Researcher: The target is acyl-ACP thioesterase from Turicibacter, with this sequence: MYQTRGRIRFSEIGEDGRLTLHHLINYFQDCSTFQLEDIGLGTDYFMQQDLAFYILSWQIEINRLPRLGEEIKVGTLIYDCRGMFGYRNYVLFGANDEVLAYANVCGCFLSVKTGSFVKLTIDEIEKYPIEPKWEMTYLPRKIKAPKAEKYMDAIRVSQFQIDTNGHMNNSQYVAIASEYLPAQIQVKQVRVEYKKAAKLGDCLVPTIARQEDIYYVTLCDQELNPYAIVAFQVE

The starting nanobody, numbered sequentially along its chain, is: DVQLQASGGGSVQAGGSLRLSCVASQNIFGSYSSGWYRQVPGSQRERVALIYYDTTAYAGSVEGRFTISRDNAKNSIYLQMNNLKPEDSAVYYCRAKYGREYWGQGTQVTVSS

Computed backbone of the complex, before any changes:
Amino acid sequence: MYQTRGRIRFSEIGEDGRLTLHHLINYFQDCSTFQLEDIGLGTDYFMQQDLAFYILSWQIEINRLPRLGEEIKVGTLIYDCRGMFGYRNYVLFGANDEVLAYANVCGCFLSVKTGSFVKLTIDEIEKYPIEPKWEMTYLPRKIKAPKAEKYMDAIRVSQFQIDTNGHMNNSQYVAIASEYLPAQIQVKQVRVEYKKAAKLGDCLVPTIARQEDIYYVTLCDQELNPYAIVAFQVE
Amino acid sequence: DVQLQASGGGSVQAGGSLRLSCVASQNIFGSYSSGWYRQVPGSQRERVALIYYDTTAYAGSVEGRFTISRDNAKNSIYLQMNNLKPEDSAVYYCRAKYGREYWGQGTQVTVSS
Repeated sequence: MYQTRGRIRFSEIGEDGRLTLHHLINYFQDCSTFQLEDIGLGTDYFMQQDLAFYILSWQIEINRLPRLGEEIKVGTLIYDCRGMFGYRNYVLFGANDEVLAYANVCGCFLSVKTGSFVKLTIDEIEKYPIEPKWEMTYLPRKIKAPKAEKYMDAIRVSQFQIDTNGHMNNSQYVAIASEYLPAQIQVKQVRVEYKKAAKLGDCLVPTIARQEDIYYVTLCDQELNPYAIVAFQVE
Repeated sequence: DVQLQASGGGSVQAGGSLRLSCVASQNIFGSYSSGWYRQVPGSQRERVALIYYDTTAYAGSVEGRFTISRDNAKNSIYLQMNNLKPEDSAVYYCRAKYGREYWGQGTQVTVSS
């Protein structure tokens, strides 16, 4: 398992002094970015092959979020490349390899030139270090949210939320959605399904629903078509 | 701690057939890329056939003559080799890539004209 080391920074914590959910995603995404760069399958390789990889979903299981100054390790592995889909795990470790959080990601490959889905050849798949998947309960990538109970005021996508790809950073959807959770709530699981990318100046209309111990925050356009569905399982 | 054992090699006349088998000590063939390579002394080991789930790939020199298959219940992959030619003579190695590379010890195939 490829690993990077870090220490929780002041800029990465929330009001409770712990790593925020969206910075957890940033740590995970950086770890896999570094892995691919280190093995020659990074940005230059993807440009040469006319490829992009778009994350379709997250499933994040949280035992605890680390505090400011904690030393951590981030681990990642690729466990499947099948059809147009890629599958990856992430693990956040504390001291003595305590498992703090772990995740499953599903994404897809597209041609940058055509925008069409790309199925990798076996020769292309052979370049990736396929490893045994992390032992966890795997949920479907698609989220069935109940009917919205509440519609919130629109939010406009700002420049600081935009990635090098010209779209809202995947972690920002979770940052926005987290604003609609009750104060002091303990999140045990985050699931995200990405439907379409938001661009600078787009309006996001958050909708909220609750079913049992799960809060659903769906970030919609002004016609109530979702950009992303975020499900938070509490307790 | 994963071991691969290749078998089924032997001597055959040109135009004949052989079936190679590779058995793993653990269930690994269902989850990642597996296949057969061959090596003639003094040459680099070359890829013959790969299998990953339902996708297969073959070296151009064996396409249409060789067929790779997998039996997950027996922790095995196979190489059916038909219409063998003298240039197919080599040591055949099975390989599995599961975090790292695992290789069988090889089985000799000799095709006489």

Modeller: Every structure and every change in binding here is a prediction, and none is a measurement.

Researcher: The first round is T55D/R100G. Binder Thr55, in CDR2, only grazes target Lys119 and Ile122, and Arg100, in CDR3, has no stable contact. What happens?

Modeller: Predicted affinity is higher, so this becomes the template, the design that further swaps build on. Asp55 forms a salt bridge with target Lys119 and rests against Ile122, while Gly100 makes no lasting contact. The charge pair is a plausible cause, though neither swap is tried alone.

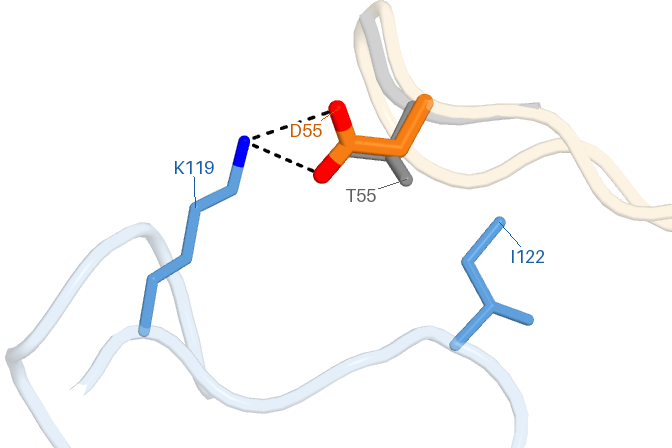
T55D beside target Lys119 and Ile122, with the old side chain gray, the new one orange and target residues blue. Here and below, any dashes link polar atoms that lie close in one sampled model; a bond that most other predictions lack is treated as absent in the text.

Researcher: What about A57T/R95G? Binder Ala57, in CDR2, brushes target Ile122, and Arg95, in CDR3, has a salt bridge to Glu126.

Modeller: The pair is predicted to weaken binding, and the template stays. The variant cannot be placed reliably on the target, so its contacts are unknown. Removing the positive partner of Glu126 may be the cost, but the larger residue at 57 could contribute.

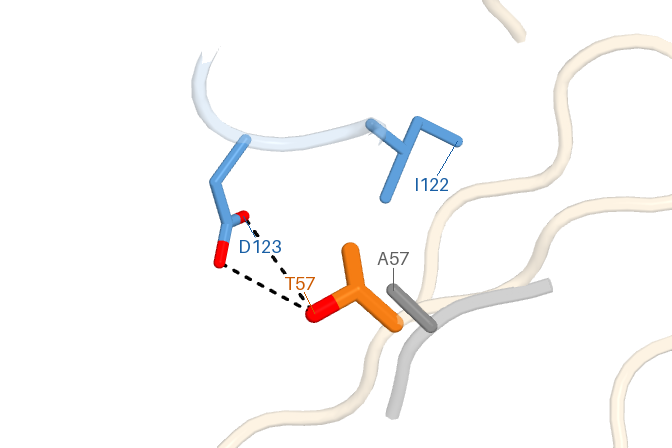
A57T with target Ile122 and Asp123.

Researcher: Y32G removes a CDR1 ring that lies against target Ile130. How does it fare?

Modeller: It gives a predicted gain and is kept. Gly32 has no stable contact, but binder Tyr98 now reaches target Ile130 and Glu131 as well as Pro132. Removing one ring may let the other settle along this loop.

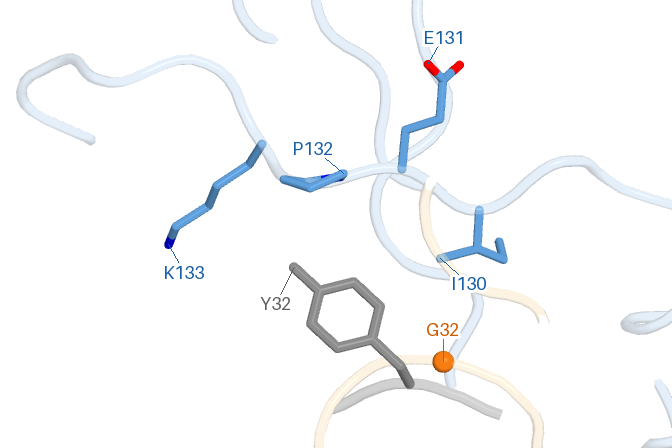
Y32G with target Ile130, Glu131, Pro132 and Lys133.

Researcher: Next is Y52N/Y98K. Binder Tyr52, in CDR2, hydrogen-bonds to target Asp80 and the Cys81 backbone, and touches Cys81, Ile122 and Ile125. Tyr98, in CDR3, lies along Ile130 to Pro132.

Modeller: Predicted affinity is much lower, so both are dropped. Asn52 keeps only the Ile122 contact, and Lys98 touches Glu131 and Pro132 but loses Ile130. Asparagine seems too short to reach the target's strand, and lysine lacks a flat face for the loop. Their shares of the loss cannot be separated.

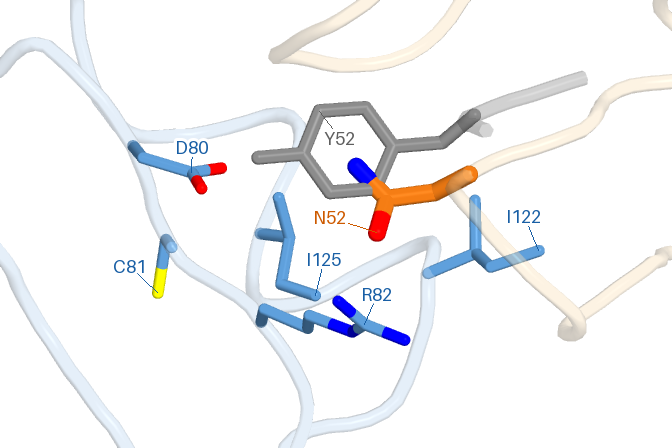
Y52N with target Asp80, Cys81, Arg82, Ile122 and Ile125.

Researcher: And Y53R/K97Q? Binder Tyr53, in CDR2, sits against target Asp80 and Arg82, while Lys97, in CDR3, hydrogen-bonds to the Glu126 backbone.

Modeller: Together they are predicted to strengthen binding, and both join the template. Arg53 forms a salt bridge with Asp80, despite the like charge of Arg82 nearby. Gln97 lies against target Pro129 and Ile130 and hydrogen-bonds to the Ile130 backbone. Elsewhere, binder Tyr37 gains a hydrogen bond to Glu126 as Ser33 loses its own, and binder Leu50 and Ala57 settle against Asp123 and Ile122, respectively. Either swap, or the wider adjustment, could be responsible.

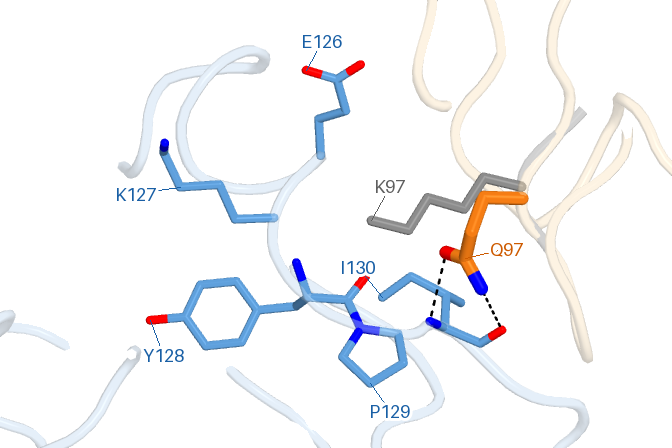
K97Q with target Glu126, Lys127, Tyr128, Pro129 and Ile130.

Researcher: What does S31N do? This CDR1 serine only skims target Ile130.

Modeller: Predicted affinity is about the same, so the template keeps serine. Asn31 is just as marginal a contact, which may explain the indifference. Binder Arg47 gains a salt bridge to target Glu126, without evident benefit.

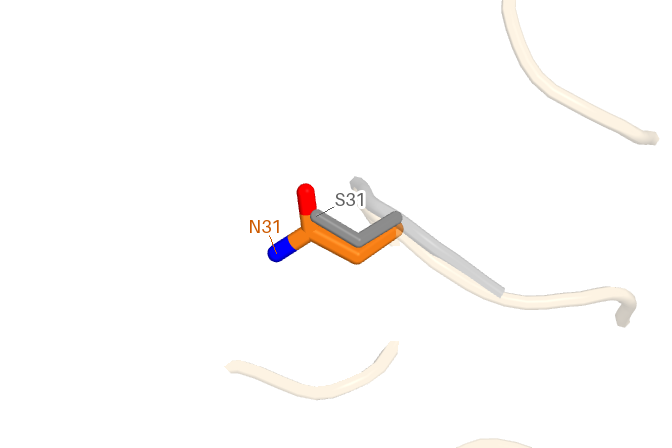
S31N, with no target residue near enough to be drawn.

Researcher: In CDR3, Gly99 makes a backbone-to-backbone hydrogen bond with target Ile130. What comes of G99Y?

Modeller: A large predicted loss, and the swap is discarded. Tyr99 keeps that bond and adds contacts with target Glu131 and Pro132, so the contacts don't explain it. Perhaps the binder's loop needs a backbone shape that glycine adopts more easily than other residues.

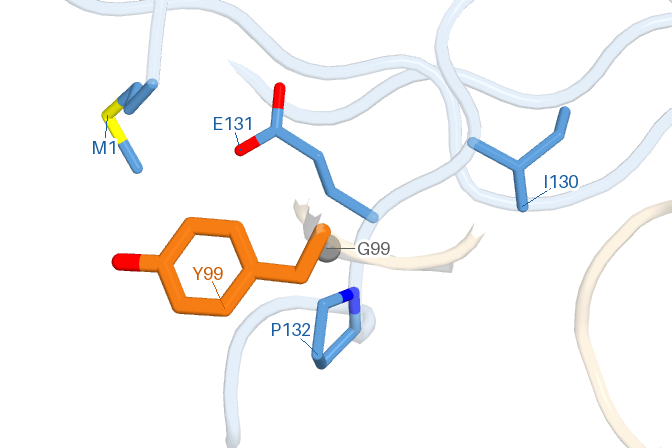
G99Y with target Met1, Ile130, Glu131 and Pro132.

Researcher: R95V/Y98N changes the arginine paired with target Glu126 and the tyrosine along Ile130 to Pro132. What is the result?

Modeller: It is predicted to weaken binding greatly, leaving the template unchanged. No trustworthy arrangement of the complex emerges. Valine cannot form the salt bridge and asparagine offers far less surface than a ring, so either or both could matter.

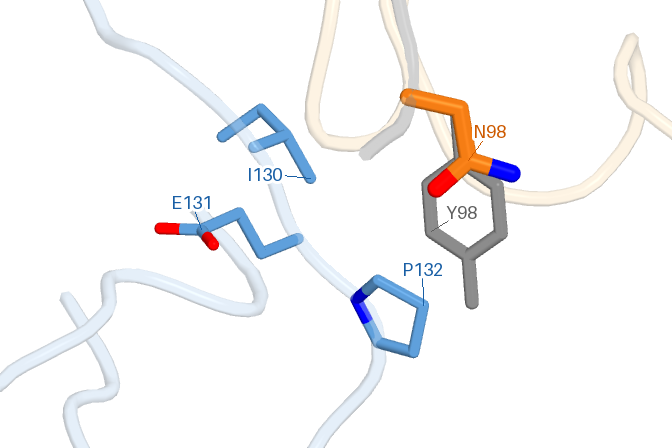
Y98N, with the variant laid onto the earlier design's pose, beside target Ile130, Glu131 and Pro132.

Researcher: How about Y98W alone, against that same stretch of the target?

Modeller: There is essentially no predicted change, and Tyr98 stays. Tryptophan also covers Ile130, Glu131 and Pro132. Either aromatic face seems to serve, with no reward for the extra size.

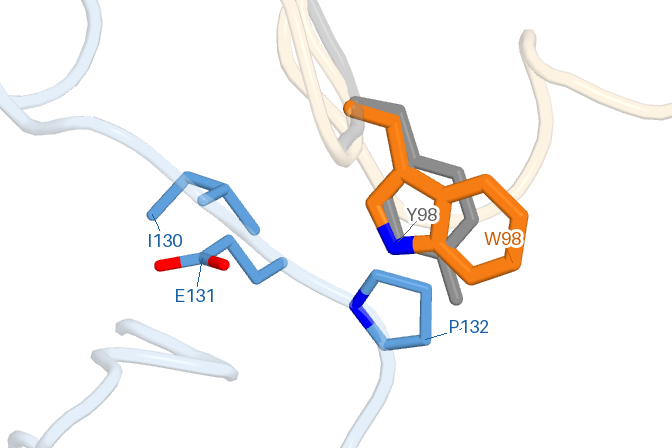
Y98W with target Ile130, Glu131 and Pro132.

Researcher: Binder Ser33, in CDR1, now has only a glancing contact with target Glu126. What does S33T bring?

Modeller: Higher predicted affinity, so Thr33 enters the template. It fits against target Ile125 and Glu126. Threonine keeps the hydroxyl and adds a methyl group, which probably fills a small gap beside the helix.

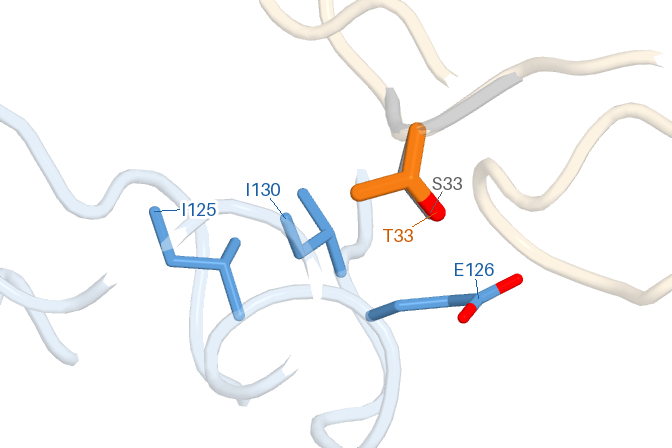
S33T with target Ile125, Glu126 and Ile130.

Researcher: Then Y52K. Binder Tyr52 still hydrogen-bonds to target Asp80 and the Cys81 backbone, and here touches Cys81, Ile122, Ile125 and Ile130.

Modeller: The predicted loss is large, and tyrosine is retained. Lys52 makes a salt bridge to Asp80 but otherwise touches only Ile125. Binder Thr33 also loses Ile125, and Asp55 loses its bridge to Lys119. A charge pair apparently cannot replace a ring that fits among the isoleucines while holding its hydroxyl toward the strand.

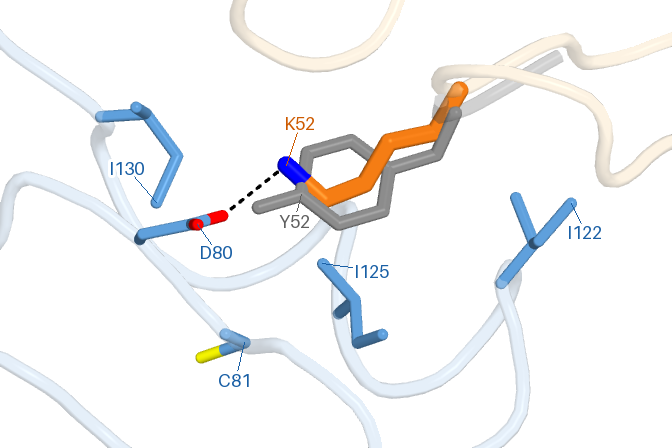
Y52K with target Asp80, Cys81, Ile122, Ile125 and Ile130.

Researcher: What of S31N/A57G? Binder Ser31 skims target Ile130, and Ala57 rests against Ile122.

Modeller: This round is predicted to strengthen binding, and both swaps are carried forward. Asn31 still only skims Ile130, Gly57 scarcely reaches Ile122, and binder Asp55 loses its Ile122 contact, so the contacts offer no explanation. S31N was neutral alone, which points toward A57G, although that was on an earlier template.

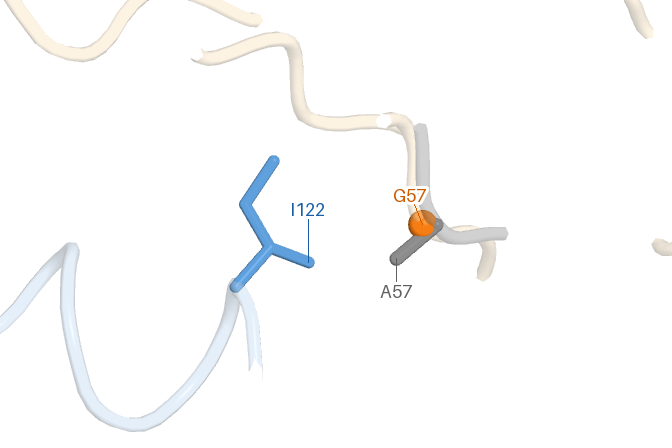
A57G with target Ile122.

Researcher: D55Q replaces the binder's salt-bridge partner for target Lys119. How does it compare?

Modeller: Predicted affinity holds level, and the template keeps Asp55. Gln55 lies against Lys119 and hydrogen-bonds to the backbone of target Leu120. Those contacts may offset the lost bridge, suggesting that a negative charge is optional here.

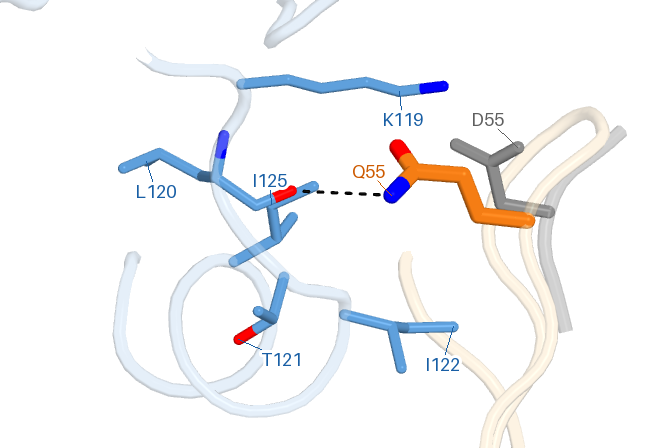
D55Q with target Lys119, Leu120, Thr121, Ile122 and Ile125.

Researcher: And Y98S, at the ring lying along target Ile130, Glu131 and Pro132?

Modeller: That is a predicted loss, and it is not kept. Ser98 only grazes Ile130 and Pro132. Binder Tyr52 picks up Ile130 and Gln97 bonds to the backbone of target Tyr128, but these apparently fail to compensate. Since tryptophan is tolerated, the position seems to need a broad ring.

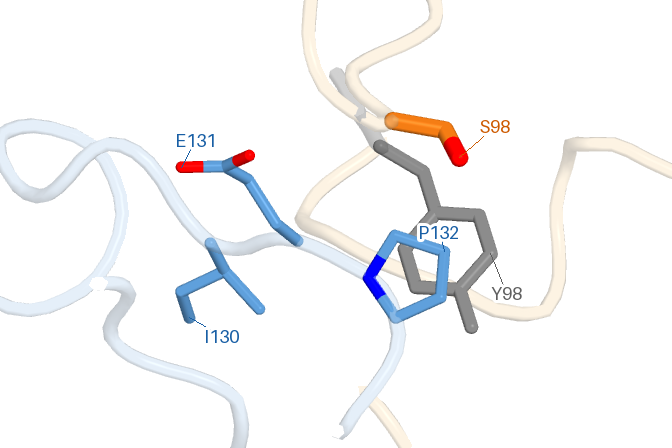
Y98S with target Ile130, Glu131 and Pro132.

Researcher: D55V/G99R alters the aspartate paired with target Lys119 and the glycine bonded to the Ile130 backbone. What follows?

Modeller: Predicted affinity is lower, so neither is adopted. Val55 trades the salt bridge for contact with Ile122, while Arg99 keeps the backbone bond and touches Pro132. The cause could be the lost polar contact at 55 or, as G99Y suggests, a bulky side chain at 99.

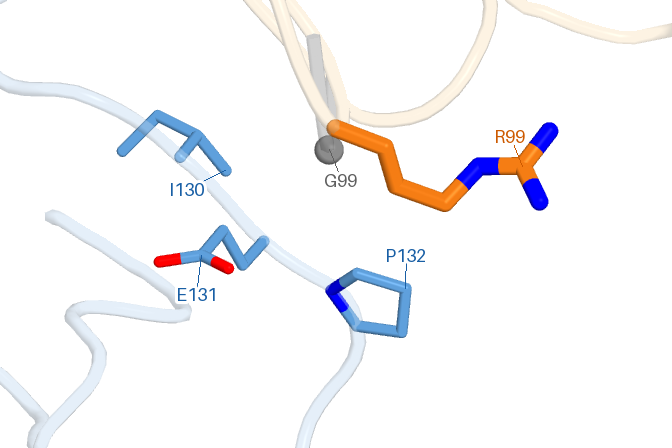
G99R with target Ile130, Glu131 and Pro132.

Researcher: Binder Leu50, in CDR2, sits against target Ile122, Asp123 and Glu126. What does L50Y do?

Modeller: It is predicted to weaken binding, and leucine stays. Tyr50 touches only Ile122, and binder Tyr52 loses Ile122 while gaining contact with Cys81. Binder Arg47 adds a salt bridge to Glu126. The rigid ring probably fits the helix less well and disturbs its neighbour.

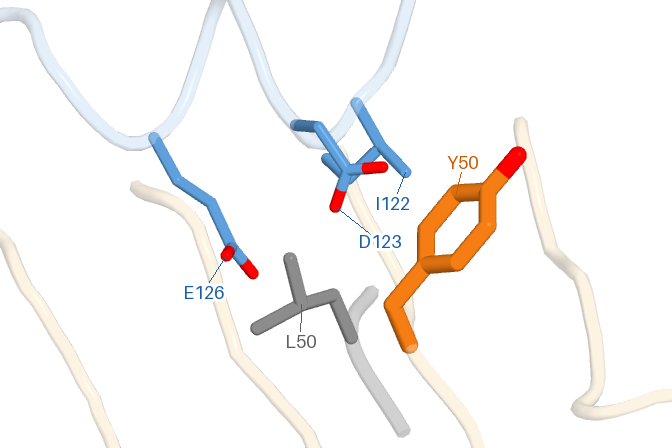
L50Y with target Ile122, Asp123 and Glu126.

Researcher: Which design is best overall?

Modeller: The template carrying S31N/Y32G/S33T/Y53R/T55D/A57G/K97Q/R100G. Its predicted affinity is far higher than the starting design's, and its interface is modelled with confidence. Its sequence is: DVQLQASGGGSVQAGGSLRLSCVASQNIFGNGTSGWYRQVPGSQRERVALIYRDDTGYAGSVEGRFTISRDNAKNSIYLQMNNLKPEDSAVYYCRAQYGGEYWGQGTQVTVSS

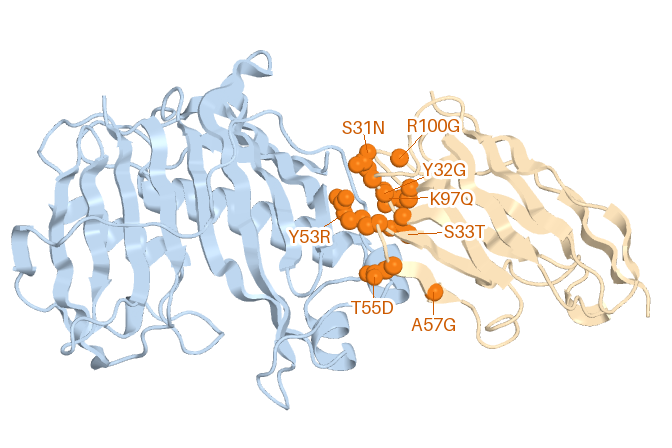
The whole final complex, with the target pale blue, the binder pale orange and side chains that differ from the start as orange spheres.

Researcher: So what does this target want from a binder?

Modeller: The predictions favor a binder that spans the strand at Asp80, the helix from Ile122 to Glu126 and the loop around Ile130. Binder Tyr52 links the first two, with its hydroxyl at the strand and its ring against the helix's isoleucines. Beside it, Arg53 pairs with target Asp80.

Along the helix, they favor modest side chains, Leu50 and Thr33, together with partners for the target's acids: Arg95 and framework Tyr37 for Glu126, and framework Arg47 for Asp123. Both rounds that remove Arg95 bring predicted losses, though each includes another swap. Near target Lys119, binder position 55 does about equally well with aspartate or glutamine.

At the loop, they favor backbone hydrogen bonds to Ile130 from binder Gln97 and Gly99, and tyrosine or tryptophan at 98. Glycine suits binder position 32, and possibly 57. They argue against trading the rings at 52 or 98 for small polar residues or lysine, enlarging Leu50 to tyrosine, or adding bulk at 99, even where the swap creates a new contact.